A tyrosine sits on a helix of a PucR family transcriptional regulator from Dietzia, with aspartates and arginines close by. That protein was the target here, and the starting antibody Fv gathered three heavy-chain side chains around the tyrosine's ring.

Target sequence: MRGRRWRPLSSSYSPDGYALLFSEVDREFVTQFIERNLGPVRDFDRTRGTALLDTLGAWFGADGSTSATAERLFVHVNTVYQRLDRLDSVLGTGWRRGDRALELRLALRLAELPGA

Starting Fv: VH: EVQLQQSGPELVQPGASVKISCKTSGYEFEDGAVHWVKQSHGKSLEWIGGIYPGFDVTSYKQSFKDKATLTVDKSSSTAYMELNSLTSEDSAVYYCATLALKYWGQGTLVTVSA VL: DILLTQSPAILSVSPGERVSFSCRASQSVNNYLHWFQQRINGSPRLLIEYASVSLSGIPSRFSGSGSGTDFTLTINSVESEDIADYYCQQDYSDSLTFGSGTKLEIK

Folding the sequences together gives this model.
């Protein structure tokens, strides 16, 4: 038997391209990347009993819309601004834009993968 | 290091307006909020409002909505508060603060003379 | 607005004594309760965040406890440099509020 019959796939974009890119990467590298990017927020939440990581995820998931973030978290929009001000103090400069934001988005997506 | 430098003391007449500046340094201005706090008679602290330069949003305590106006100049990393229609009850020290109230300016004394 | 009631208004203690400051919230603020020190002619200084977490550089004699509506700031052994006003502050609600303050005096 020289080959399998090729089946046509529906032409659609795969939404989980990040998972494919990292399927062959050492698990320890992925874990270190997640910890480097999200560790400060995770540690803050653990020691203070807060949920800033949820706010961070909701904010990026809402594409930076503070009103949509408030809806996703079931809080007042002013509460979102207060939480973002605290994230600024934890994450430091420039985390909402550019390469830093890309790294945080990637780390959040990787942390959602099985075995992450 | 994060620093907030406020403008100097003001002696003003009743009915006038005053504009206080708060120049920030040591952090990305658009990645923080600037809060304003009133302290009457050196005792009570009262939150006036906050301005969020990265979102172009201003939030006020209800009692200050008709008294205070918060603005920013992003190019100079400076926040401003204007107090209008001043009375003796507005005589106080006014502070700016940022990054969840972790860093404070030195305060600006406003004295409304009779 | 969430009312923060501090008691007593004035604490007078001797150096080396243990002192506790009380803050009571009119409704639960979970652990979103913070403590500030303000020395005479100084700006407020954040000491304790989230009820019990000390900021970097704060002397170990300061500690905080409580959750919900009842909170305590404690100085284990008071020193002369601790003469100040102490405020609690909450940011659980959409409007920040401060307590009325407690003045610490050294005899």
């Amino acid at each position: 038997m020289r080959g399998r019959r090729w089946r046509p796939l529906s032409s659609s974009y795969s939404p989980d391209g990040y998972a494919l890119l990292f399927s062959e990467v050492d698990r320890e590298f992925v874990t270190q990347f997640i910890e480097r990017n999200l560790g400060p927020v995770r540690d803050f939440d653990r020691t203070r009993g807060t949920a800033l990581l949820d706010t961070l995820g909701a904010w990026f998931g809402a594409d930076g819309s503070t009103s949509a973030t408030a809806e996703r978290l079931f809080v007042h929009v002013n509460t979102v601004y207060q939480r973002l001000d605290r994230l600024d103090s934890v994450l430091g400069t420039g985390w909402r834009r550019g390469d830093r934001a890309l790294e945080l988005r990637l780390a959040l997506r990787l942390a959602e993968l099985p075995g992450a | 290091e994060v620093q907030l430098q406020q403008s100097g003391p003001e002696l003003v007449q009743p009915g006038a307006s005053v504009k206080i500046s708060c120049k920030t340094s040591g952090y990305e201005f658009e990645d923080g909020a600037v809060h304003w706090v009133k302290q009457s008679h050196g005792k009570s602290l009262e939150w006036i409002g906050g301005i969020y330069p990265g979102f172009d949003v201003t939030s006020y305590k209800q009692s200050f909505k008709d008294k205070a106006t918060l603005t920013v100049d992003k190019s100079s990393s400076t926040a401003y508060m204007e107090l209008n229609s001043l009375t003796s009850e507005d005589s106080a020290v006014y502070y700016c603060a940022t990054l969840a109230l972790k860093y404070w300016g030195q305060g600006t004394l406003v004295t409304v003379s009779a | 607005d969430i009312l923060l009631t501090q008691s007593p208004a004035i604490l007078s203690v001797s150096p080396g004594e243990r002192v506790s400051f009380s803050c009571r919230a009119s409704q639960s603020v979970n652990n979103y309760l913070h403590w500030f020190q303000q020395r005479i002619n100084g700006s407020p200084r954040l000491l304790i965040e989230y009820a019990s977490v000390s900021l970097s550089g704060i002397p170990s004699r300061f500690s905080g406890s409580g959750s919900g509506t009842d909170f305590t700031l404690t100085i284990n052994s008071v020193e002369s440099e601790d003469i100040a006003d102490y405020y609690c502050q909450q940011d659980y609600s959409d409007s920040l509020t401060f307590g009325s303050g407690t003045k610490l005096e050294i005899k």

Nothing here was measured; every structure and outcome is a prediction. Residues are numbered sequentially along each chain, and those marked heavy or light belong to the antibody. Each mutant was built on the best design so far, the incumbent.

## Heavy Val57 to Asp, light Asp91 to Trp

Heavy Val57 in CDR-H2 rested against target Tyr81, while light Asp91 in CDR-L3 formed a salt bridge with target Arg86. Together, the mutations left the predicted hold looser than at the start. No reliable pose emerged. Putting charge beside the ring and removing the salt bridge could each have hurt.

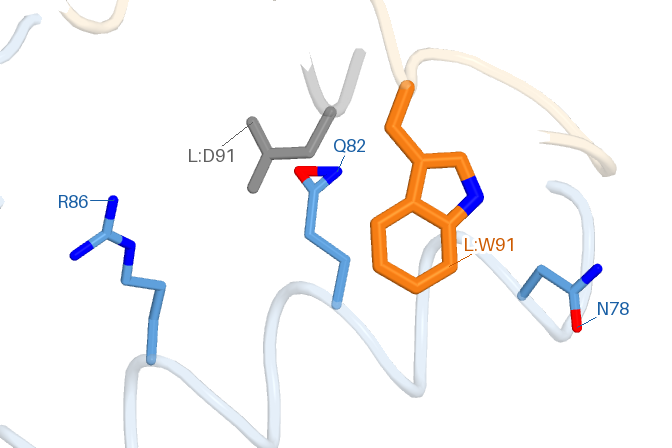
Light Asp91 to Trp, with the old side chain gray, the new one orange, and target Asn78, Gln82 and Arg86 blue. Each close-up shows one of several predicted models, with close polar atoms joined by dashes; only those that persist from model to model count as bonds in the text.

## Light Asn31 to Ile

In CDR-L1, light Asn31 hydrogen-bonded to the backbone of target Arg48. The mutant's affinity was estimated to be lower than the incumbent's. Its placement was uncertain, but an isoleucine side chain cannot make that bond, which may explain the loss.

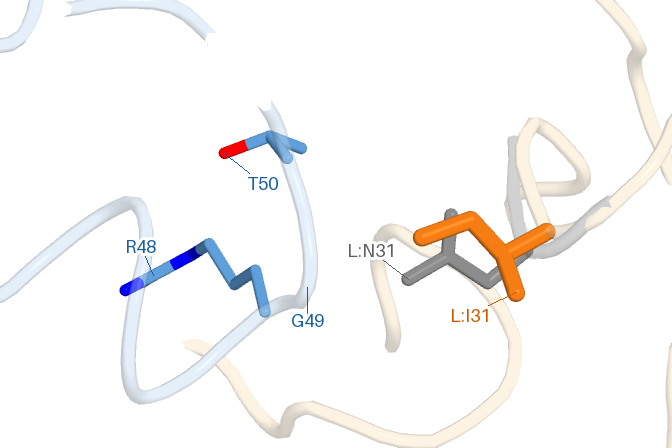
Light Asn31 to Ile beside target Arg48, Gly49 and Thr50.

## Light Tyr92 to Leu

Light Tyr92 in CDR-L3 only grazed target Thr79. With leucine, predicted binding held steady, and the incumbent stayed. Leucine was just as peripheral, probably why the swap mattered little, although heavy Glu28 gained a backbone hydrogen bond to target Thr93.

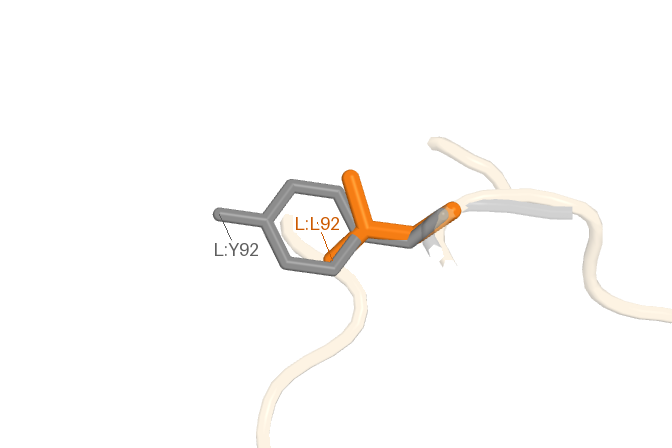
Light Tyr92 to Leu, with no target residue near enough to draw.

## Heavy Tyr52 to Leu

Heavy Tyr52 in CDR-H2 lay against target Tyr81. Leucine loosened the modelled hold. The complex could not be placed with confidence; a branched side chain may be a poor substitute for a flat ring here.

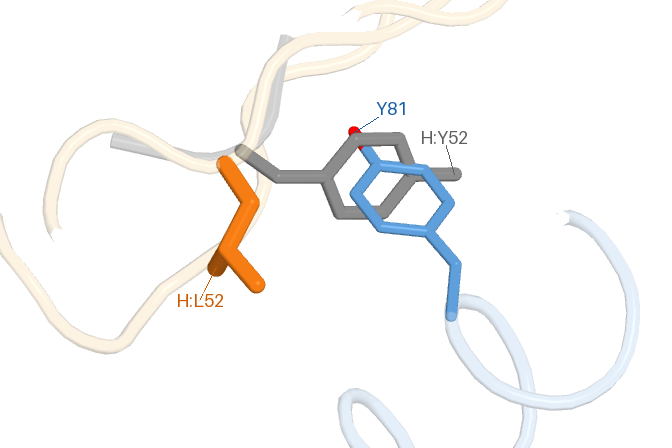
Heavy Tyr52 to Leu beside target Tyr81.

## Light Asp94 to Leu

Light Asp94 in CDR-L3 touched target His76. The leucine mutant's estimated affinity was higher, and it became the incumbent. Leucine reached both His76 and Asn78 on the target, suggesting that this patch suits nonpolar bulk better than charge. Heavy-chain hydrogen bonds also shifted, with some gained and others lost, so the cause may not be wholly local.

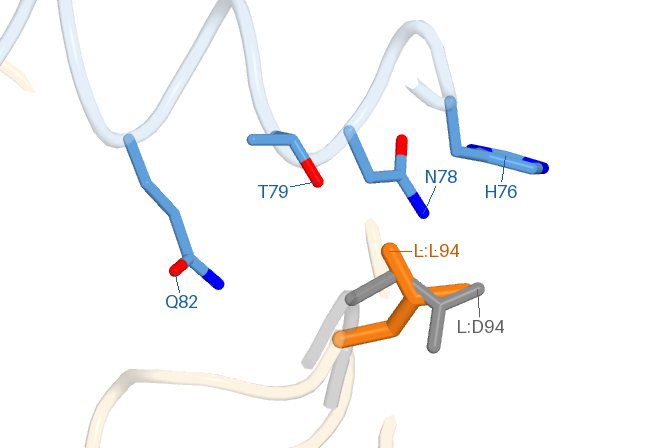
Light Asp94 to Leu among target His76, Asn78, Thr79 and Gln82.

## Heavy Tyr52 to Gly

This mutation removed the heavy Tyr52 side chain from its place beside target Tyr81. With glycine, predicted binding weakened sharply. There was no dependable pose, but lost ring packing and a floppier loop are plausible causes.

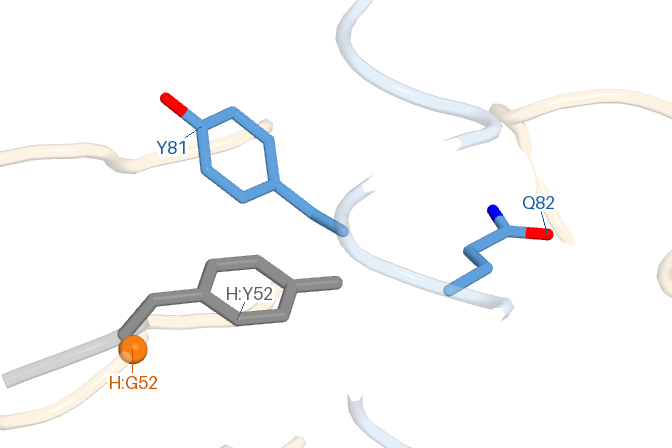
Heavy Tyr52 to Gly, laid onto the earlier design's pose, with target Tyr81 and Gln82.

## Heavy Phe55 to Trp

Heavy Phe55 in CDR-H2 nestled among target Thr66, Tyr81, Leu84 and Arg96. Tryptophan left the computed hold far looser. The binding geometry was unresolved, though the double ring may be too large for that niche.

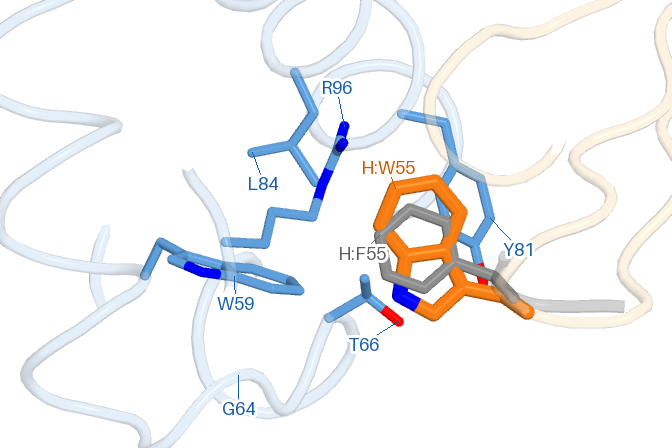
Heavy Phe55 to Trp among target Trp59, Gly64, Thr66, Tyr81, Leu84 and Arg96.

## Heavy Phe55 to Leu, heavy Leu99 to Tyr

Heavy Phe55 occupied the same niche, and heavy Leu99 in CDR-H3 leaned on target Asp88. The double mutant's affinity was estimated to fall below the incumbent's. Heavy Leu55 kept target Thr66, Tyr81 and Leu84 but missed Arg96, while heavy Tyr99 touched target Asp88 and Ser89. Losing the ring against the arginine may have cost something, but neither mutation was tried alone.

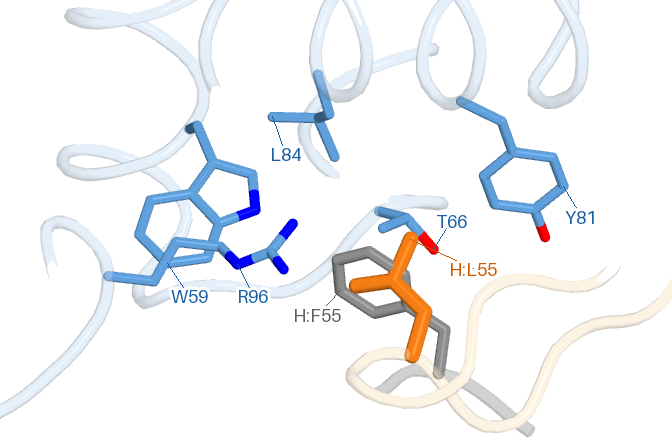
Heavy Phe55 to Leu among target Trp59, Thr66, Tyr81, Leu84 and Arg96.

## Heavy Ala33 to Ile, light Tyr92 to Phe

Heavy Ala33 in CDR-H1 just brushed target Asp85, and light Tyr92 had no lasting target contact. With both mutations, predicted binding improved, and both were kept. Heavy Ile33 pressed against target Asp85 and made a backbone hydrogen bond to it, while light Phe92 remained unengaged. That hints at better filling by isoleucine, although the gain belongs to the pair.

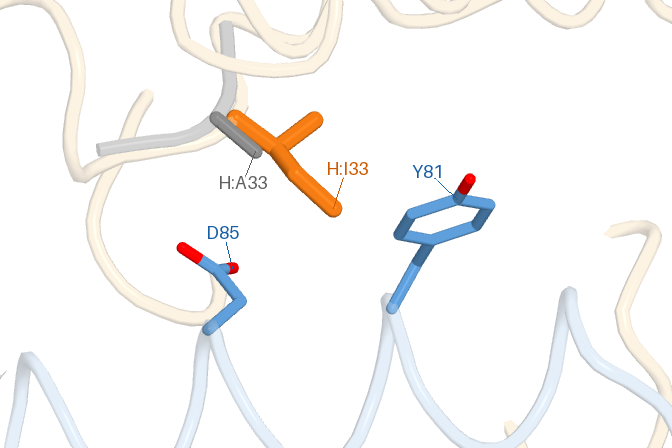
Heavy Ala33 to Ile beside target Tyr81 and Asp85.

## Heavy Tyr27 to Leu, heavy Glu28 to Asp

Both CDR-H1 residues lay against target Thr93, and heavy Glu28 also made a backbone hydrogen bond to it. The mutations tightened the modelled hold and were carried forward. Those contacts survived, and heavy Asp28 added a salt bridge to target Arg97. Heavy Asp31 and Gly32 gained contacts with target Asp88, and heavy Tyr52 bonded to the backbone of target Leu84. The two smaller side chains may have let the loop settle closer.

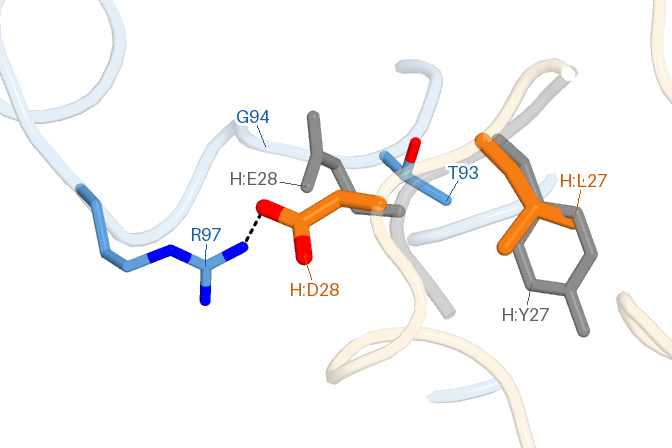
Heavy Glu28 to Asp and Tyr27 to Leu near target Thr93, Gly94 and Arg97.

## Heavy Tyr52 to Met

By now, heavy Tyr52 touched target Tyr81 and Leu84 and hydrogen-bonded to the target at Asp88, Arg96 and the backbones of Leu84 and Asp85. The methionine mutant's estimated affinity was far lower. No trustworthy pose was found. Methionine offers neither ring nor hydroxyl, so it probably could not sustain that network.

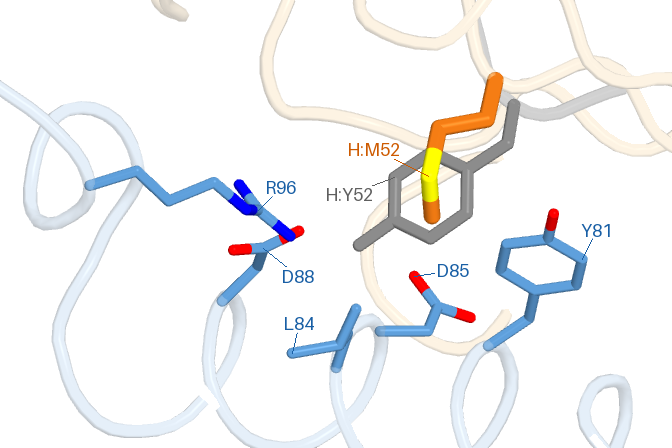
Heavy Tyr52 to Met among target Tyr81, Leu84, Asp85, Asp88 and Arg96.

## Heavy His35 to Tyr

Heavy His35 in CDR-H1 made only glancing contact with target Asp85. With tyrosine, computed binding stayed about level, and the mutation was not kept. Tyrosine packed against that aspartate and hydrogen-bonded to it, but heavy Phe55 lost a contact with target Trp59, perhaps cancelling the benefit.

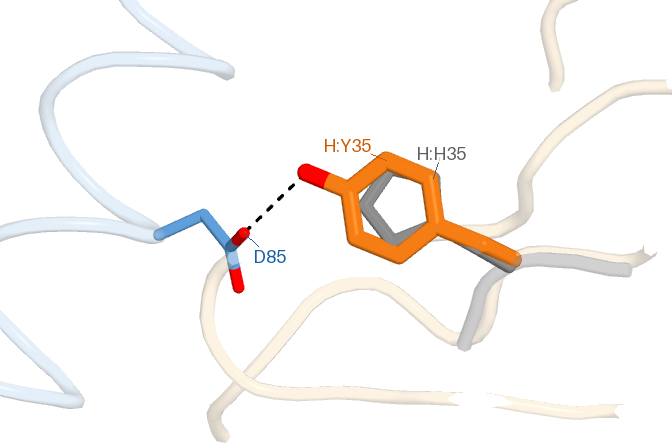
Heavy His35 to Tyr beside target Asp85.

## Heavy Leu99 to Phe, light Asp91 to Arg

Heavy Leu99 rested on target Asp88 and Ser89, and light Asp91 still paired with target Arg86. These mutations left the predicted hold much looser. The pose was uncertain. Replacing a salt bridge with two facing positive charges is a likely penalty, though the bulkier phenylalanine may have contributed.

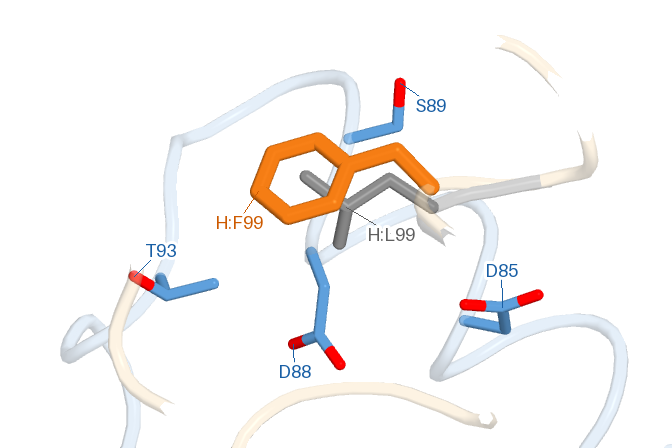
Heavy Leu99 to Phe, laid onto the earlier design's pose, with target Asp85, Asp88, Ser89 and Thr93.

## Heavy Tyr52 to Gln

Here a polar amide replaced the ring that lay on target Tyr81 and Leu84 amid several hydrogen bonds. The mutant's affinity was estimated to be far below the incumbent's. Glutamine scarcely reached target Tyr81, and neighbouring heavy Phe55 lost target Trp59 and Thr66. Polarity alone apparently could not replace tyrosine's shape and reach.

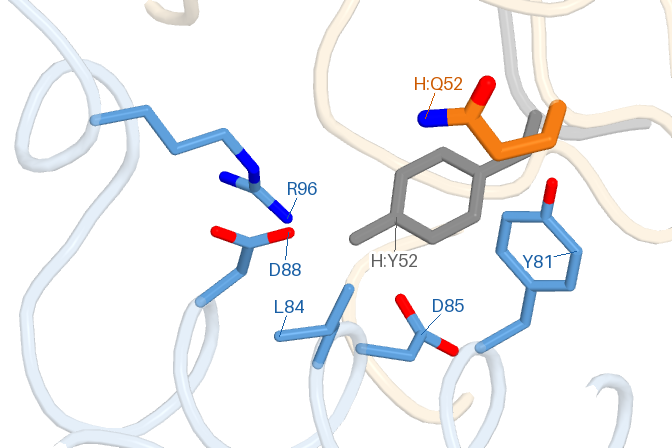
Heavy Tyr52 to Gln among target Tyr81, Leu84, Asp85, Asp88 and Arg96.

## Light Val53 to Phe

Light Val53 in CDR-L2 touched target Arg48. With phenylalanine, predicted binding improved, giving a new incumbent. The ring covered both Thr47 and Arg48 on the target. Its broader face probably outweighed the packing lost by light Glu49 and heavy Asp28.

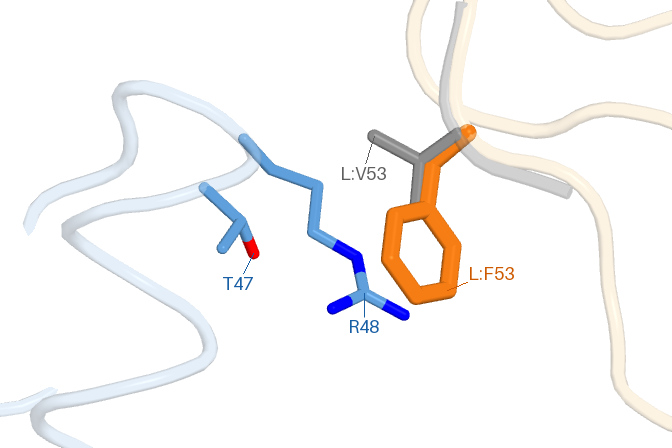
Light Val53 to Phe beside target Thr47 and Arg48.

## Heavy Glu30 to Asp, heavy Leu99 to Lys

Heavy Glu30 in CDR-H1 skimmed target Arg96 and Arg97, while heavy Leu99 sat against target Asp88 and Ser89. The pair left the modelled hold far looser. Heavy Asp30 made a backbone hydrogen bond to target Arg96, but heavy Lys99 hardly engaged, even with target Asp85 and Asp88 nearby. CDR-H1 also lost a hydrogen bond to target Thr93 and a salt bridge to Arg97. Lost leucine packing and a disturbed loop may both have mattered.

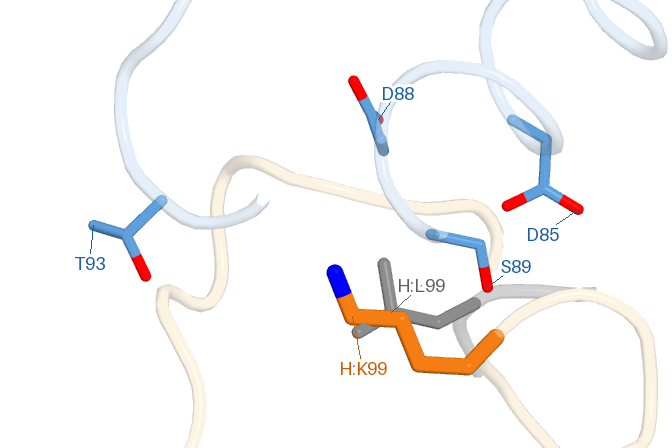
Heavy Leu99 to Lys near target Asp85, Asp88, Ser89 and Thr93.

## What this target wants

The best design carried heavy Tyr27 to Leu, Glu28 to Asp and Ala33 to Ile, plus light Val53 to Phe, Tyr92 to Phe and Asp94 to Leu. It was predicted to bind far better than the start, with a confidently modelled interface.

Final Fv: VH: EVQLQQSGPELVQPGASVKISCKTSGLDFEDGIVHWVKQSHGKSLEWIGGIYPGFDVTSYKQSFKDKATLTVDKSSSTAYMELNSLTSEDSAVYYCATLALKYWGQGTLVTVSA VL: DILLTQSPAILSVSPGERVSFSCRASQSVNNYLHWFQQRINGSPRLLIEYASFSLSGIPSRFSGSGSGTDFTLTINSVESEDIADYYCQQDFSLSLTFGSGTKLEIK

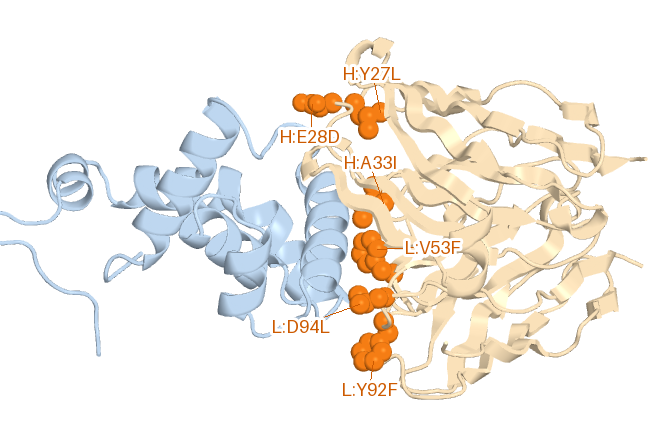
The whole final complex, with the target pale blue, the antibody pale orange and side chains that differ from the start as orange spheres.

The predictions favored an aromatic core around target Tyr81 and Leu84, with tyrosine at heavy 52 for packing and hydrogen bonds and phenylalanine at heavy 55. Around it, the favored design met the target's arginines with polar partners: heavy Asp28 for Arg97, heavy Asp31 for Arg96 and Arg97, light Asp91 for Arg86, and light Asn31 for the backbone of Arg48.

At the edges, the predictions favored more nonpolar surface, most clearly light Leu94 and Phe53. Heavy Ile33, Leu27 and Asp28 were supported only as members of pairs.

They argued against replacing heavy Tyr52, enlarging heavy Phe55 to tryptophan or trading light Asn31 for isoleucine. Heavy Leu99 and light Asp91 also looked best left alone, although every change to them came with a second mutation.